A binder for this site on an anti-sigma factor antagonist from Flammeovirgaceae faced a mixed chemical problem. Leucines and isoleucines, which favor nonpolar partners, lay beside acidic side chains and loop backbone, which are costly to take out of water unless their hydrogen bonds are replaced. The binder was a nanobody, numbered here sequentially along its chain rather than by an antibody scheme.

Target sequence: MSKVEVIQCDEGEFHVIKINGEVDAASSLEIDEVLEQVSKLFRNILVDCTGLTYISSAGIGVFTSRIDEWEEKGTSLVFFGMASNVETVFRILGLDQLLSIVTTIDEAKDLINGLQENS

Starting nanobody: EVQLLESGGGLVQPGGSLRLSCAASGRKLSRYVLAWFRQAPGKERELVSEIKLNGRTNYADSVKGRFTISRDNSKNTLYLQMNSLKPEDTAVYYCNAKTIIGGEWVDYWGQGTLVTVSS

Predicted complex (target, then binder):
Amino acid sequence: MSKVEVIQCDEGEFHVIKINGEVDAASSLEIDEVLEQVSKLFRNILVDCTGLTYISSAGIGVFTSRIDEWEEKGTSLVFFGMASNVETVFRILGLDQLLSIVTTIDEAKDLINGLQENS
Amino acid sequence: EVQLLESGGGLVQPGGSLRLSCAASGRKLSRYVLAWFRQAPGKERELVSEIKLNGRTNYADSVKGRFTISRDNSKNTLYLQMNSLKPEDTAVYYCNAKTIIGGEWVDYWGQGTLVTVSS
């Protein structure tokens, strides 16, 4: 019985990973397996955090360990829908400087694709 | 806070080439929609080229086929290769990075580098 549920779907050119529940060092192993599979897809990844209630620094590590690989592949990673307690963990660790975190899925898509009209 | 520093501007004859660089510090460029803008004397600042997080590029009609935007994430640097330069390309060229913070687009600008195309 896992504290976490990971749901995957495609949204156009994006691969969406929805995380429901709590991510700690133990439950993060399930996410790590998903991310290993997803890295082979060469797709831009949106992480839906709207159901994410808790994440530890060890849990965040499964994402941060892959940043360089994905940058080399041209794969973007954007998180959206974080509750304030979850976002605070990222900010305390300084990871808001390394990772893209926005509020909504539309913002995540806009950030990756850019807006049609830029000033 | 991302900080942007342009270089590579100068005086060049019509038909010549220049390569502009924009070195970034403080944040990784892979988190931003990146662009080059230019402003000629007495004119409004205009978009020259844009590269999105997913690597897709966009060019102003006046520079298509002559200019190439690119980035090197390992060097945290944005480039503009300018070929077949015309006197009309004379302008201060600005590096621009933008992202979404708190639901709003936020822009960061470099100081500019002058390109003069004159015989």

All structures were computed, and the effect of each swap was inferred from how a model assessed the interface, with nothing measured. Every swap was in the nanobody, and each variant was built on the best design so far and compared with it.

## Variant 1: R56Y+K98S+G103I

The combination R56Y+K98S+G103I was predicted to be deleterious. R56 in CDR2 had formed a salt bridge with target E13, while K98 and G103 in CDR3 had grazed target L111 and E107, respectively. The variant could not be placed reliably on the target. Tyrosine cannot keep a salt bridge, but any of the three swaps could have been responsible, and all were discarded.

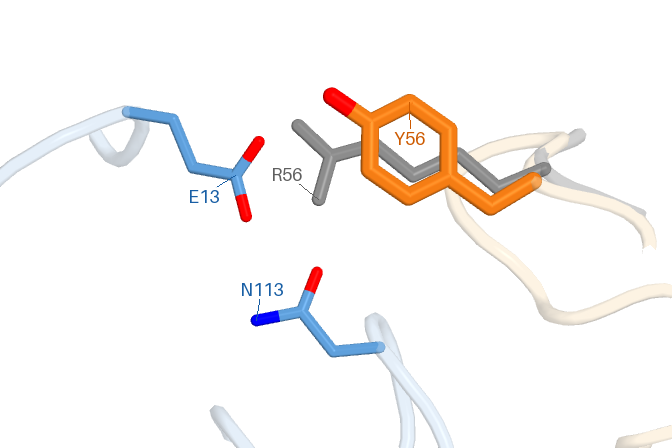
R56Y near target E13 and N113, with the variant laid onto the earlier design's pose (old side chain gray, new one orange, target residues blue). Throughout, dashed lines are the polar contacts of just the one model drawn; a bond that most other predictions lack is treated as absent in the text.

## Variant 2: V33I

V33I was expected to enhance affinity. Valine at this CDR1 position had only just reached target L111 and G114, whereas isoleucine rested against both. Isoleucine keeps valine's branch at the beta carbon and adds one carbon, which probably closed a small nonpolar gap. The variant became the best design so far.

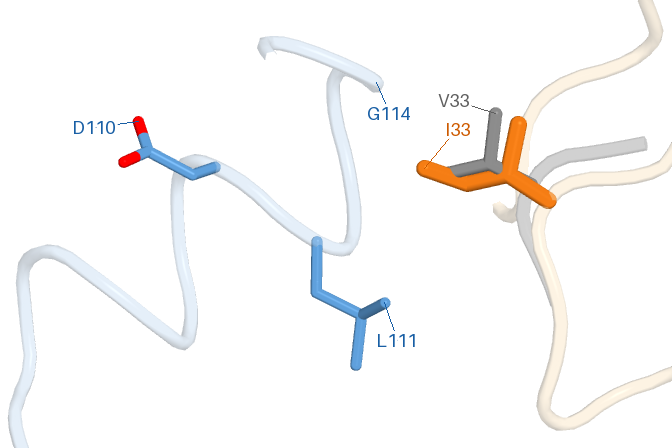
V33I with target D110, L111 and G114.

## Variant 3: I100Y

The prediction for I100Y was deleterious. Isoleucine in CDR3 had lain against target E107, and with tyrosine the model settled on no dependable arrangement. The larger ring may have been hard to accommodate in this design, though the contacts did not show why. I100 was retained.

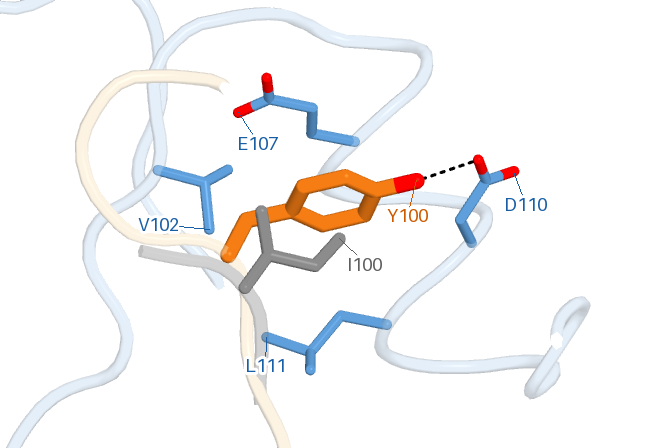
I100Y with target V102, E107, D110 and L111.

## Variant 4: R31Y

R31Y was expected to reduce affinity sharply. This CDR1 arginine had done two jobs, hydrogen bonding to the backbone of target D96 and L99 and lying along target Q97, L98 and L99. The tyrosine variant had no trustworthy placement. A broad, rigid ring may have been unable to follow the contour that the flexible arginine had fitted, and the swap was dropped.

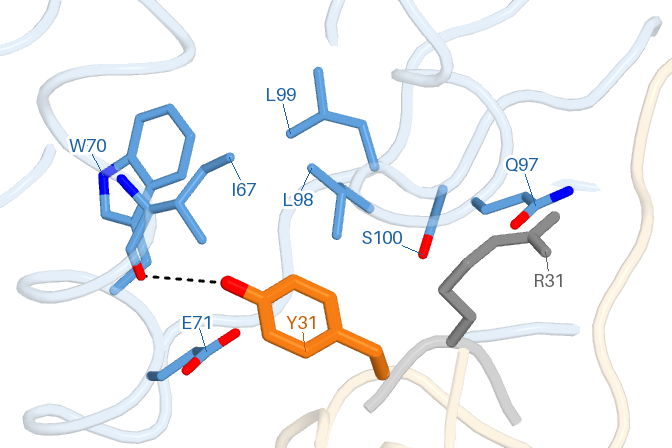
R31Y with target I67, W70, E71, Q97, L98, L99 and S100.

## Variant 5: T99V

T99V, in CDR3, was predicted to be deleterious. Threonine had made only glancing contact with target L111, and the valine variant's position was uncertain. Because the two side chains are nearly the same shape, the result suggested a role for the hydroxyl, perhaps within the nanobody itself. T99 stayed.

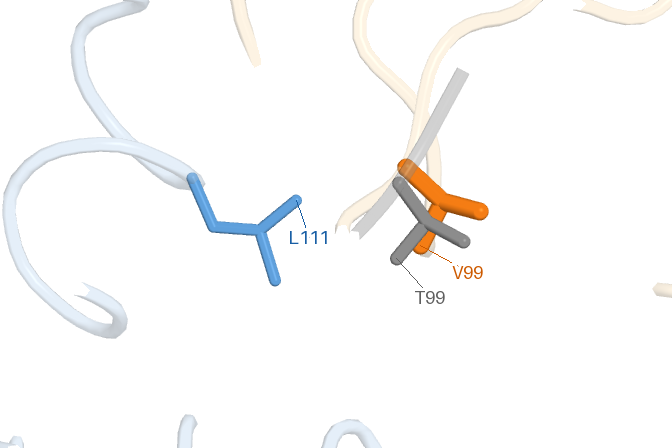
T99V beside target L111.

## Variant 6: L53V

A strongly deleterious effect was predicted for L53V. L53 in CDR2 had nestled against target L111 and I112, with a backbone hydrogen bond to target S76. With valine, the complex could not be modelled with confidence. Valine is shorter and branches closer to the main chain, so it may have both lost reach and disturbed the backbone geometry. Leucine was kept.

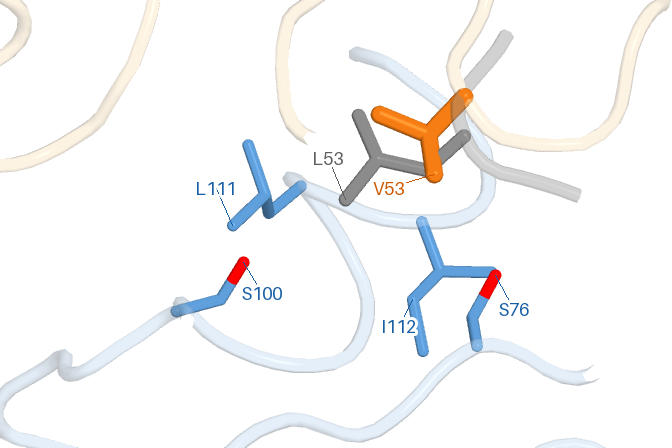
L53V with target S76, S100, L111 and I112.

## Variant 7: I33S

I33S was expected to reduce affinity greatly. Isoleucine had covered target L111 and G114, while the serine variant found no well-defined position. A small polar side chain presumably reopened the gap and offered the target's leucine little nonpolar surface. The swap was not carried forward.

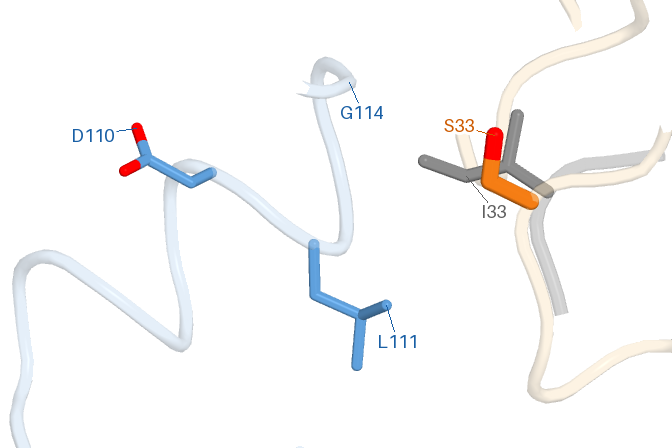
I33S with target D110, L111 and G114.

## Variant 8: G103V

For G103V, the predicted effect was strongly deleterious. Glycine had merely brushed target E107, yet its replacement left the complex unresolved. Glycine can adopt backbone angles that are unfavorable for other residues, especially beta-branched ones, so the CDR3 loop may have needed it to turn. This would also fit variant 1, which contained G103I. G103 remained.

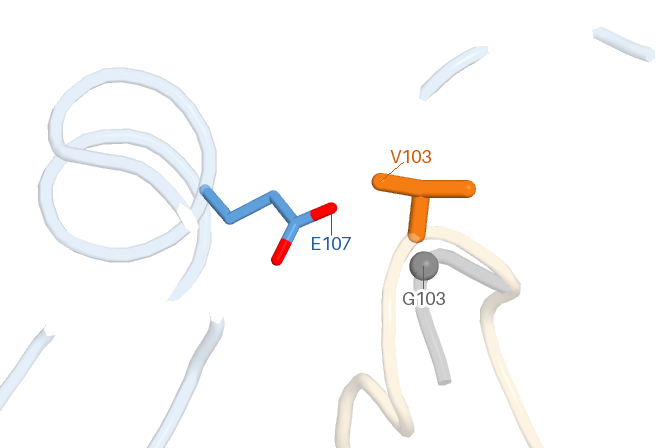
G103V near target E107, with the variant laid onto the earlier design's pose.

## Variant 9: I33L

I33L was predicted to be deleterious. Isoleucine's contacts with target L111 and G114 gave way to an uncertain binding arrangement. Since leucine is an isomer of isoleucine, size and hydrophobicity alone could not account for this. Taken together, the valine, serine and leucine results suggested that the position favored beta branching with enough length to reach the target. I33 was retained.

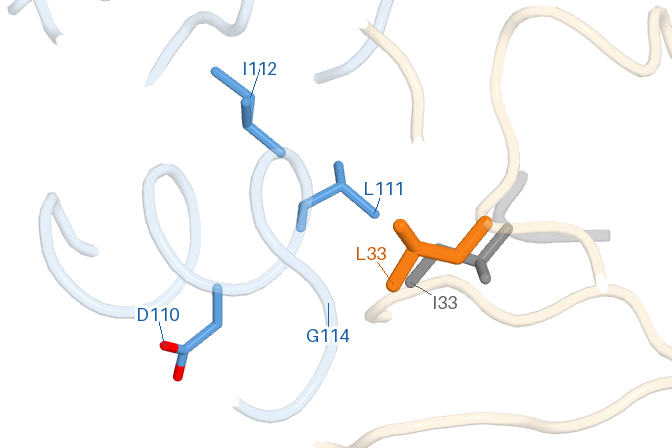
I33L with target D110, L111, I112 and G114.

## Variant 10: R27G

R27G was predicted to be beneficial. The CDR1 arginine had leaned on target Q97, and glycine kept only a faint contact there. Less contact did not explain the gain, although glycine may have let the loop relax. This became the best design so far.

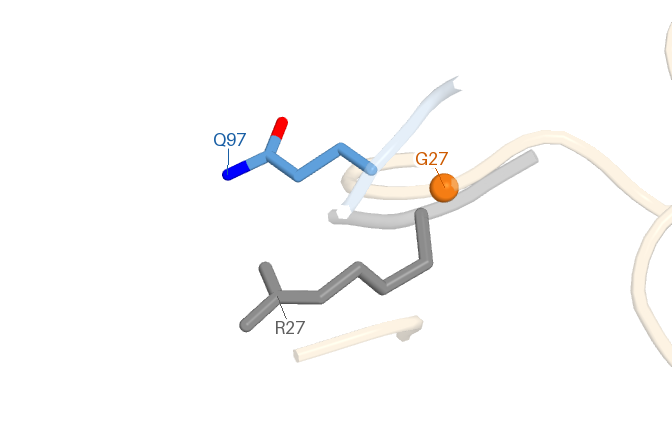
R27G beside target Q97.

## Variant 11: R31L+K52F

Together, R31L+K52F were expected to enhance affinity. L31 gave up arginine's hydrogen bonds to the target backbone but stayed against target Q97, L98 and L99. In CDR2, F52 lay on target N113 and G114, as lysine had. Elsewhere, nanobody N54 formed a main-chain hydrogen bond with target I112, and nanobody I33 lost contact with target G114.

Both swaps replaced a charged side chain with a nonpolar one on the same surface, which plausibly lowered the cost of shedding water. Neither could be credited alone, and both were carried forward.

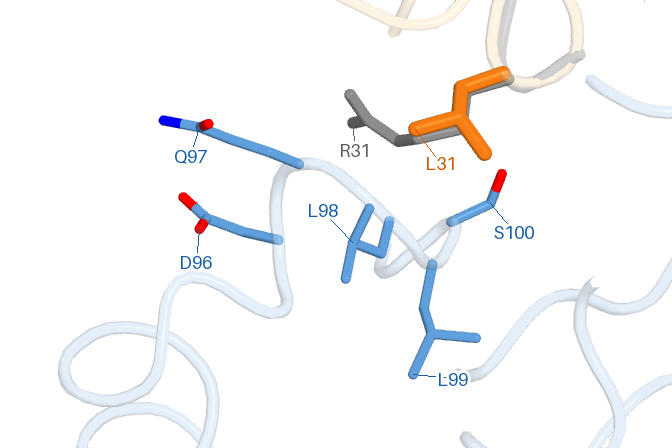
R31L with target D96, Q97, L98, L99 and S100.

## Variant 12: L31S

L31S was expected to cause a large reduction in affinity. Serine hydrogen bonded to the backbone of target L98, and its own backbone bonded to target S100. Nanobody K28 also gained a main-chain hydrogen bond with target Q97. However, leucine's snug fit against target Q97, L98 and L99 was gone.

The new hydrogen bonds apparently could not repay that loss, as is common when polar groups merely exchange water for a protein partner. Arginine and leucine had both offered an aliphatic chain that serine lacked. L31 stayed.

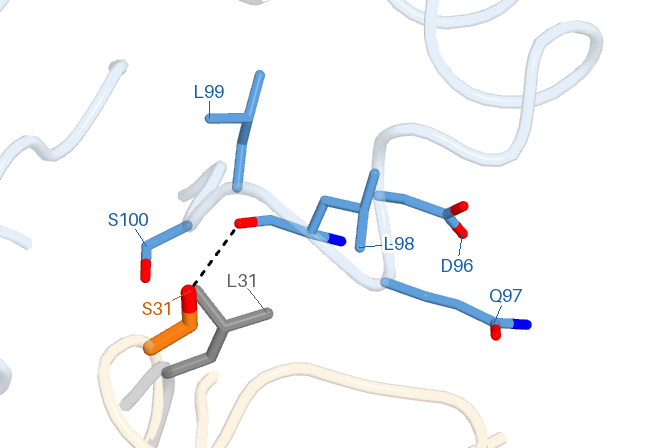
L31S with target D96, Q97, L98, L99 and S100.

## Variant 13: S30I+R56K+I100Y

A beneficial effect was predicted for S30I+R56K+I100Y. I30 in CDR1 lost serine's hydrogen bond to target E71 but still rested on that residue. R56 had by then been hydrogen bonding to the backbone of target N113, and K56 kept that bond while also lying against the residue. Y100 extended beyond target E107 to target V102, D110 and L111, and hydrogen bonded to D110. Tyrosine seemed suited to this mixed patch, with a ring for the nonpolar residues and a hydroxyl for the acid.

Elsewhere, nanobody L31 reached target S100, and nanobody L53 formed main-chain hydrogen bonds with target L111 and I112. Nanobody N54 lost its hydrogen bond to target N113, and nanobody W105 drew back from target D110.

I100Y alone had been predicted to be deleterious in variant 3, so its value may have depended on its companion swaps or on those adopted in between. All three went into the best design so far, with no way to divide the credit.

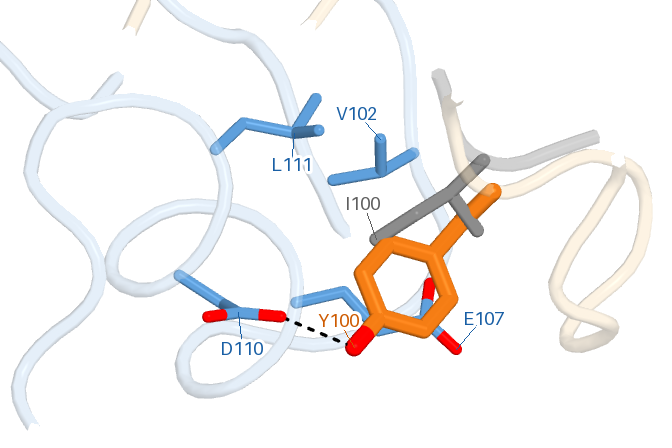
I100Y with target V102, E107, D110 and L111.

## Variant 14: T99S

T99S was predicted to be strongly deleterious. Threonine again had only skimmed target L111, and the serine variant could not be positioned reliably. Serine kept the hydroxyl without the branch, whereas valine had kept the branch without the hydroxyl. Both features may therefore have helped to shape CDR3, although the target contacts offered no explanation. Threonine was kept.

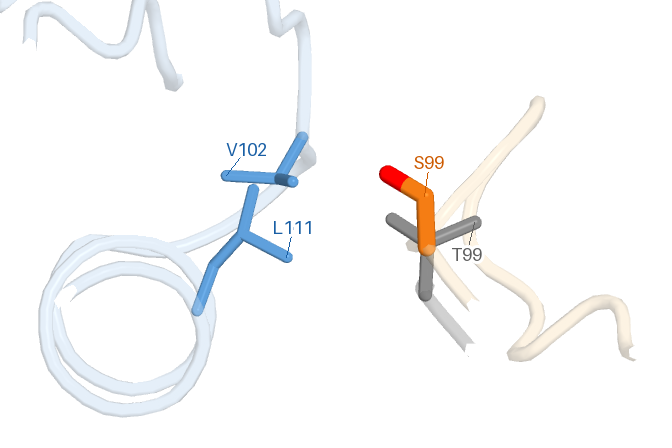
T99S with target V102 and L111.

## Variant 15: L31P

With L31P, affinity was expected to fall steeply. Leucine had spanned target Q97, L98, L99 and S100, and proline yielded no credible complex. Although nonpolar, proline has little reach, restricts the backbone and lacks an amide hydrogen. Like tyrosine and serine, it probably failed to supply the flexible aliphatic chain that suited this surface. The swap was discarded.

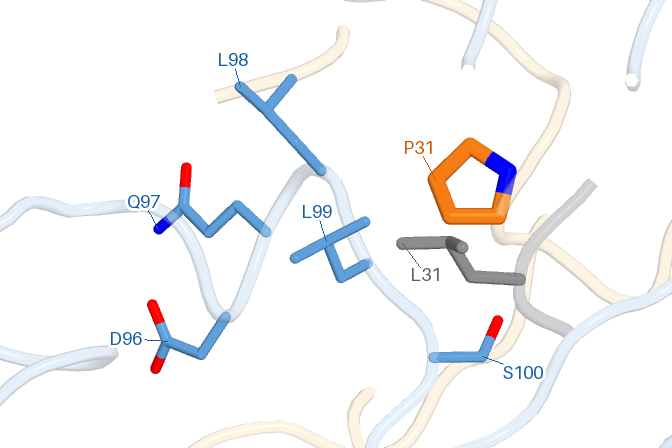
L31P with target D96, Q97, L98, L99 and S100.

## Variant 16: K28Q+F52W+G103N

K28Q+F52W+G103N was predicted to be strongly deleterious. K28 in CDR1 had formed a salt bridge with target E71, F52 had covered target N113 and G114, and the backbone of G103 had hydrogen bonded to target T103. The variant's placement was too uncertain to read new contacts. The lost charge, the bulkier ring and the replaced glycine were all plausible causes, and none of the swaps was kept.

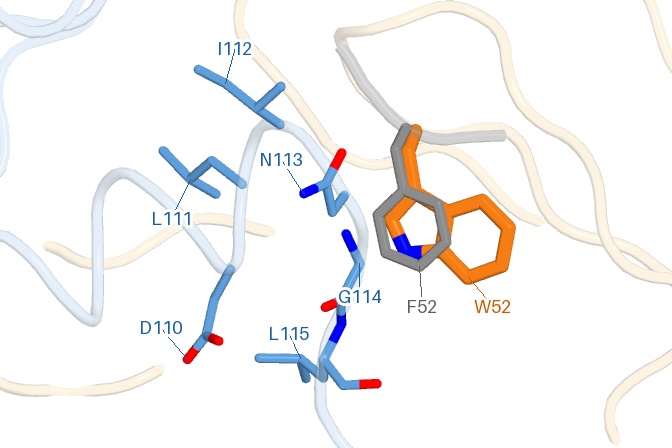
F52W with target D110, L111, I112, N113, G114 and L115.

## Variant 17: W105R

W105R was expected to enhance affinity. The CDR3 tryptophan had retained only a marginal contact with target D110, and arginine made no persistent contact with the target. Nanobody I33, meanwhile, came to rest against D110. Removing an underused bulky ring may have let the surfaces settle closer, and a positive charge may have suited the acidic neighborhood, though no salt bridge to it was seen. The swap was kept.

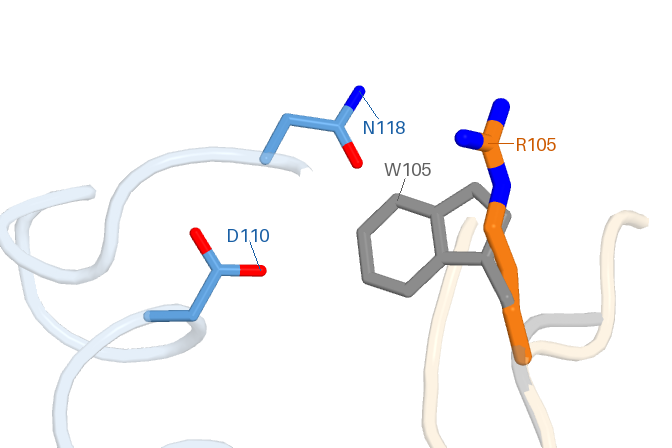
W105R with target D110 and N118.

## The resulting design

Variant 17 was the best overall, carrying R27G+S30I+R31L+V33I+K52F+R56K+I100Y+W105R. Its interface was modelled with confidence, and its predicted affinity was far higher than that of the starting nanobody.

Final nanobody: EVQLLESGGGLVQPGGSLRLSCAASGGKLILYILAWFRQAPGKERELVSEIFLNGKTNYADSVKGRFTISRDNSKNTLYLQMNSLKPEDTAVYYCNAKTYIGGERVDYWGQGTLVTVSS

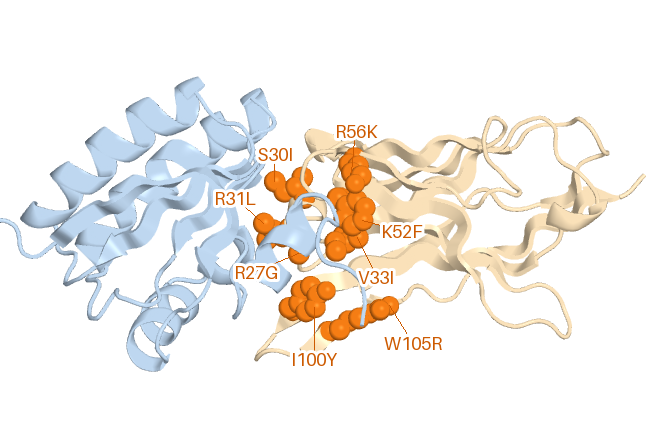
The whole final complex, with the target pale blue, the nanobody pale orange and the side chains that differ from the start as orange spheres.

## What this target wants from a binder

The predictions favored nonpolar side chains of closely matched shape: leucine at nanobody position 31 against target Q97 to S100, isoleucine at 33 against target D110 and L111, and leucine at 53 against target L111. The backbone of nanobody L53 and N54 added hydrogen bonds to target S76 and the L111–I112 segment.

Around these, the favored design kept K28 for a salt bridge with target E71. It also placed I30 on that glutamate, F52 over target N113 and G114, K56 at target N113, and Y100 across target V102, E107, D110 and L111. These last four were supported only in combinations.

The predictions also favored keeping nanobody T99 and G103, probably for loop shape, and preferred glycine at 27 and arginine at 105 despite little or no target contact. They argued against tyrosine, serine or proline at 31, serine or leucine at 33, valine at 53, and trading a close nonpolar fit for extra hydrogen bonds.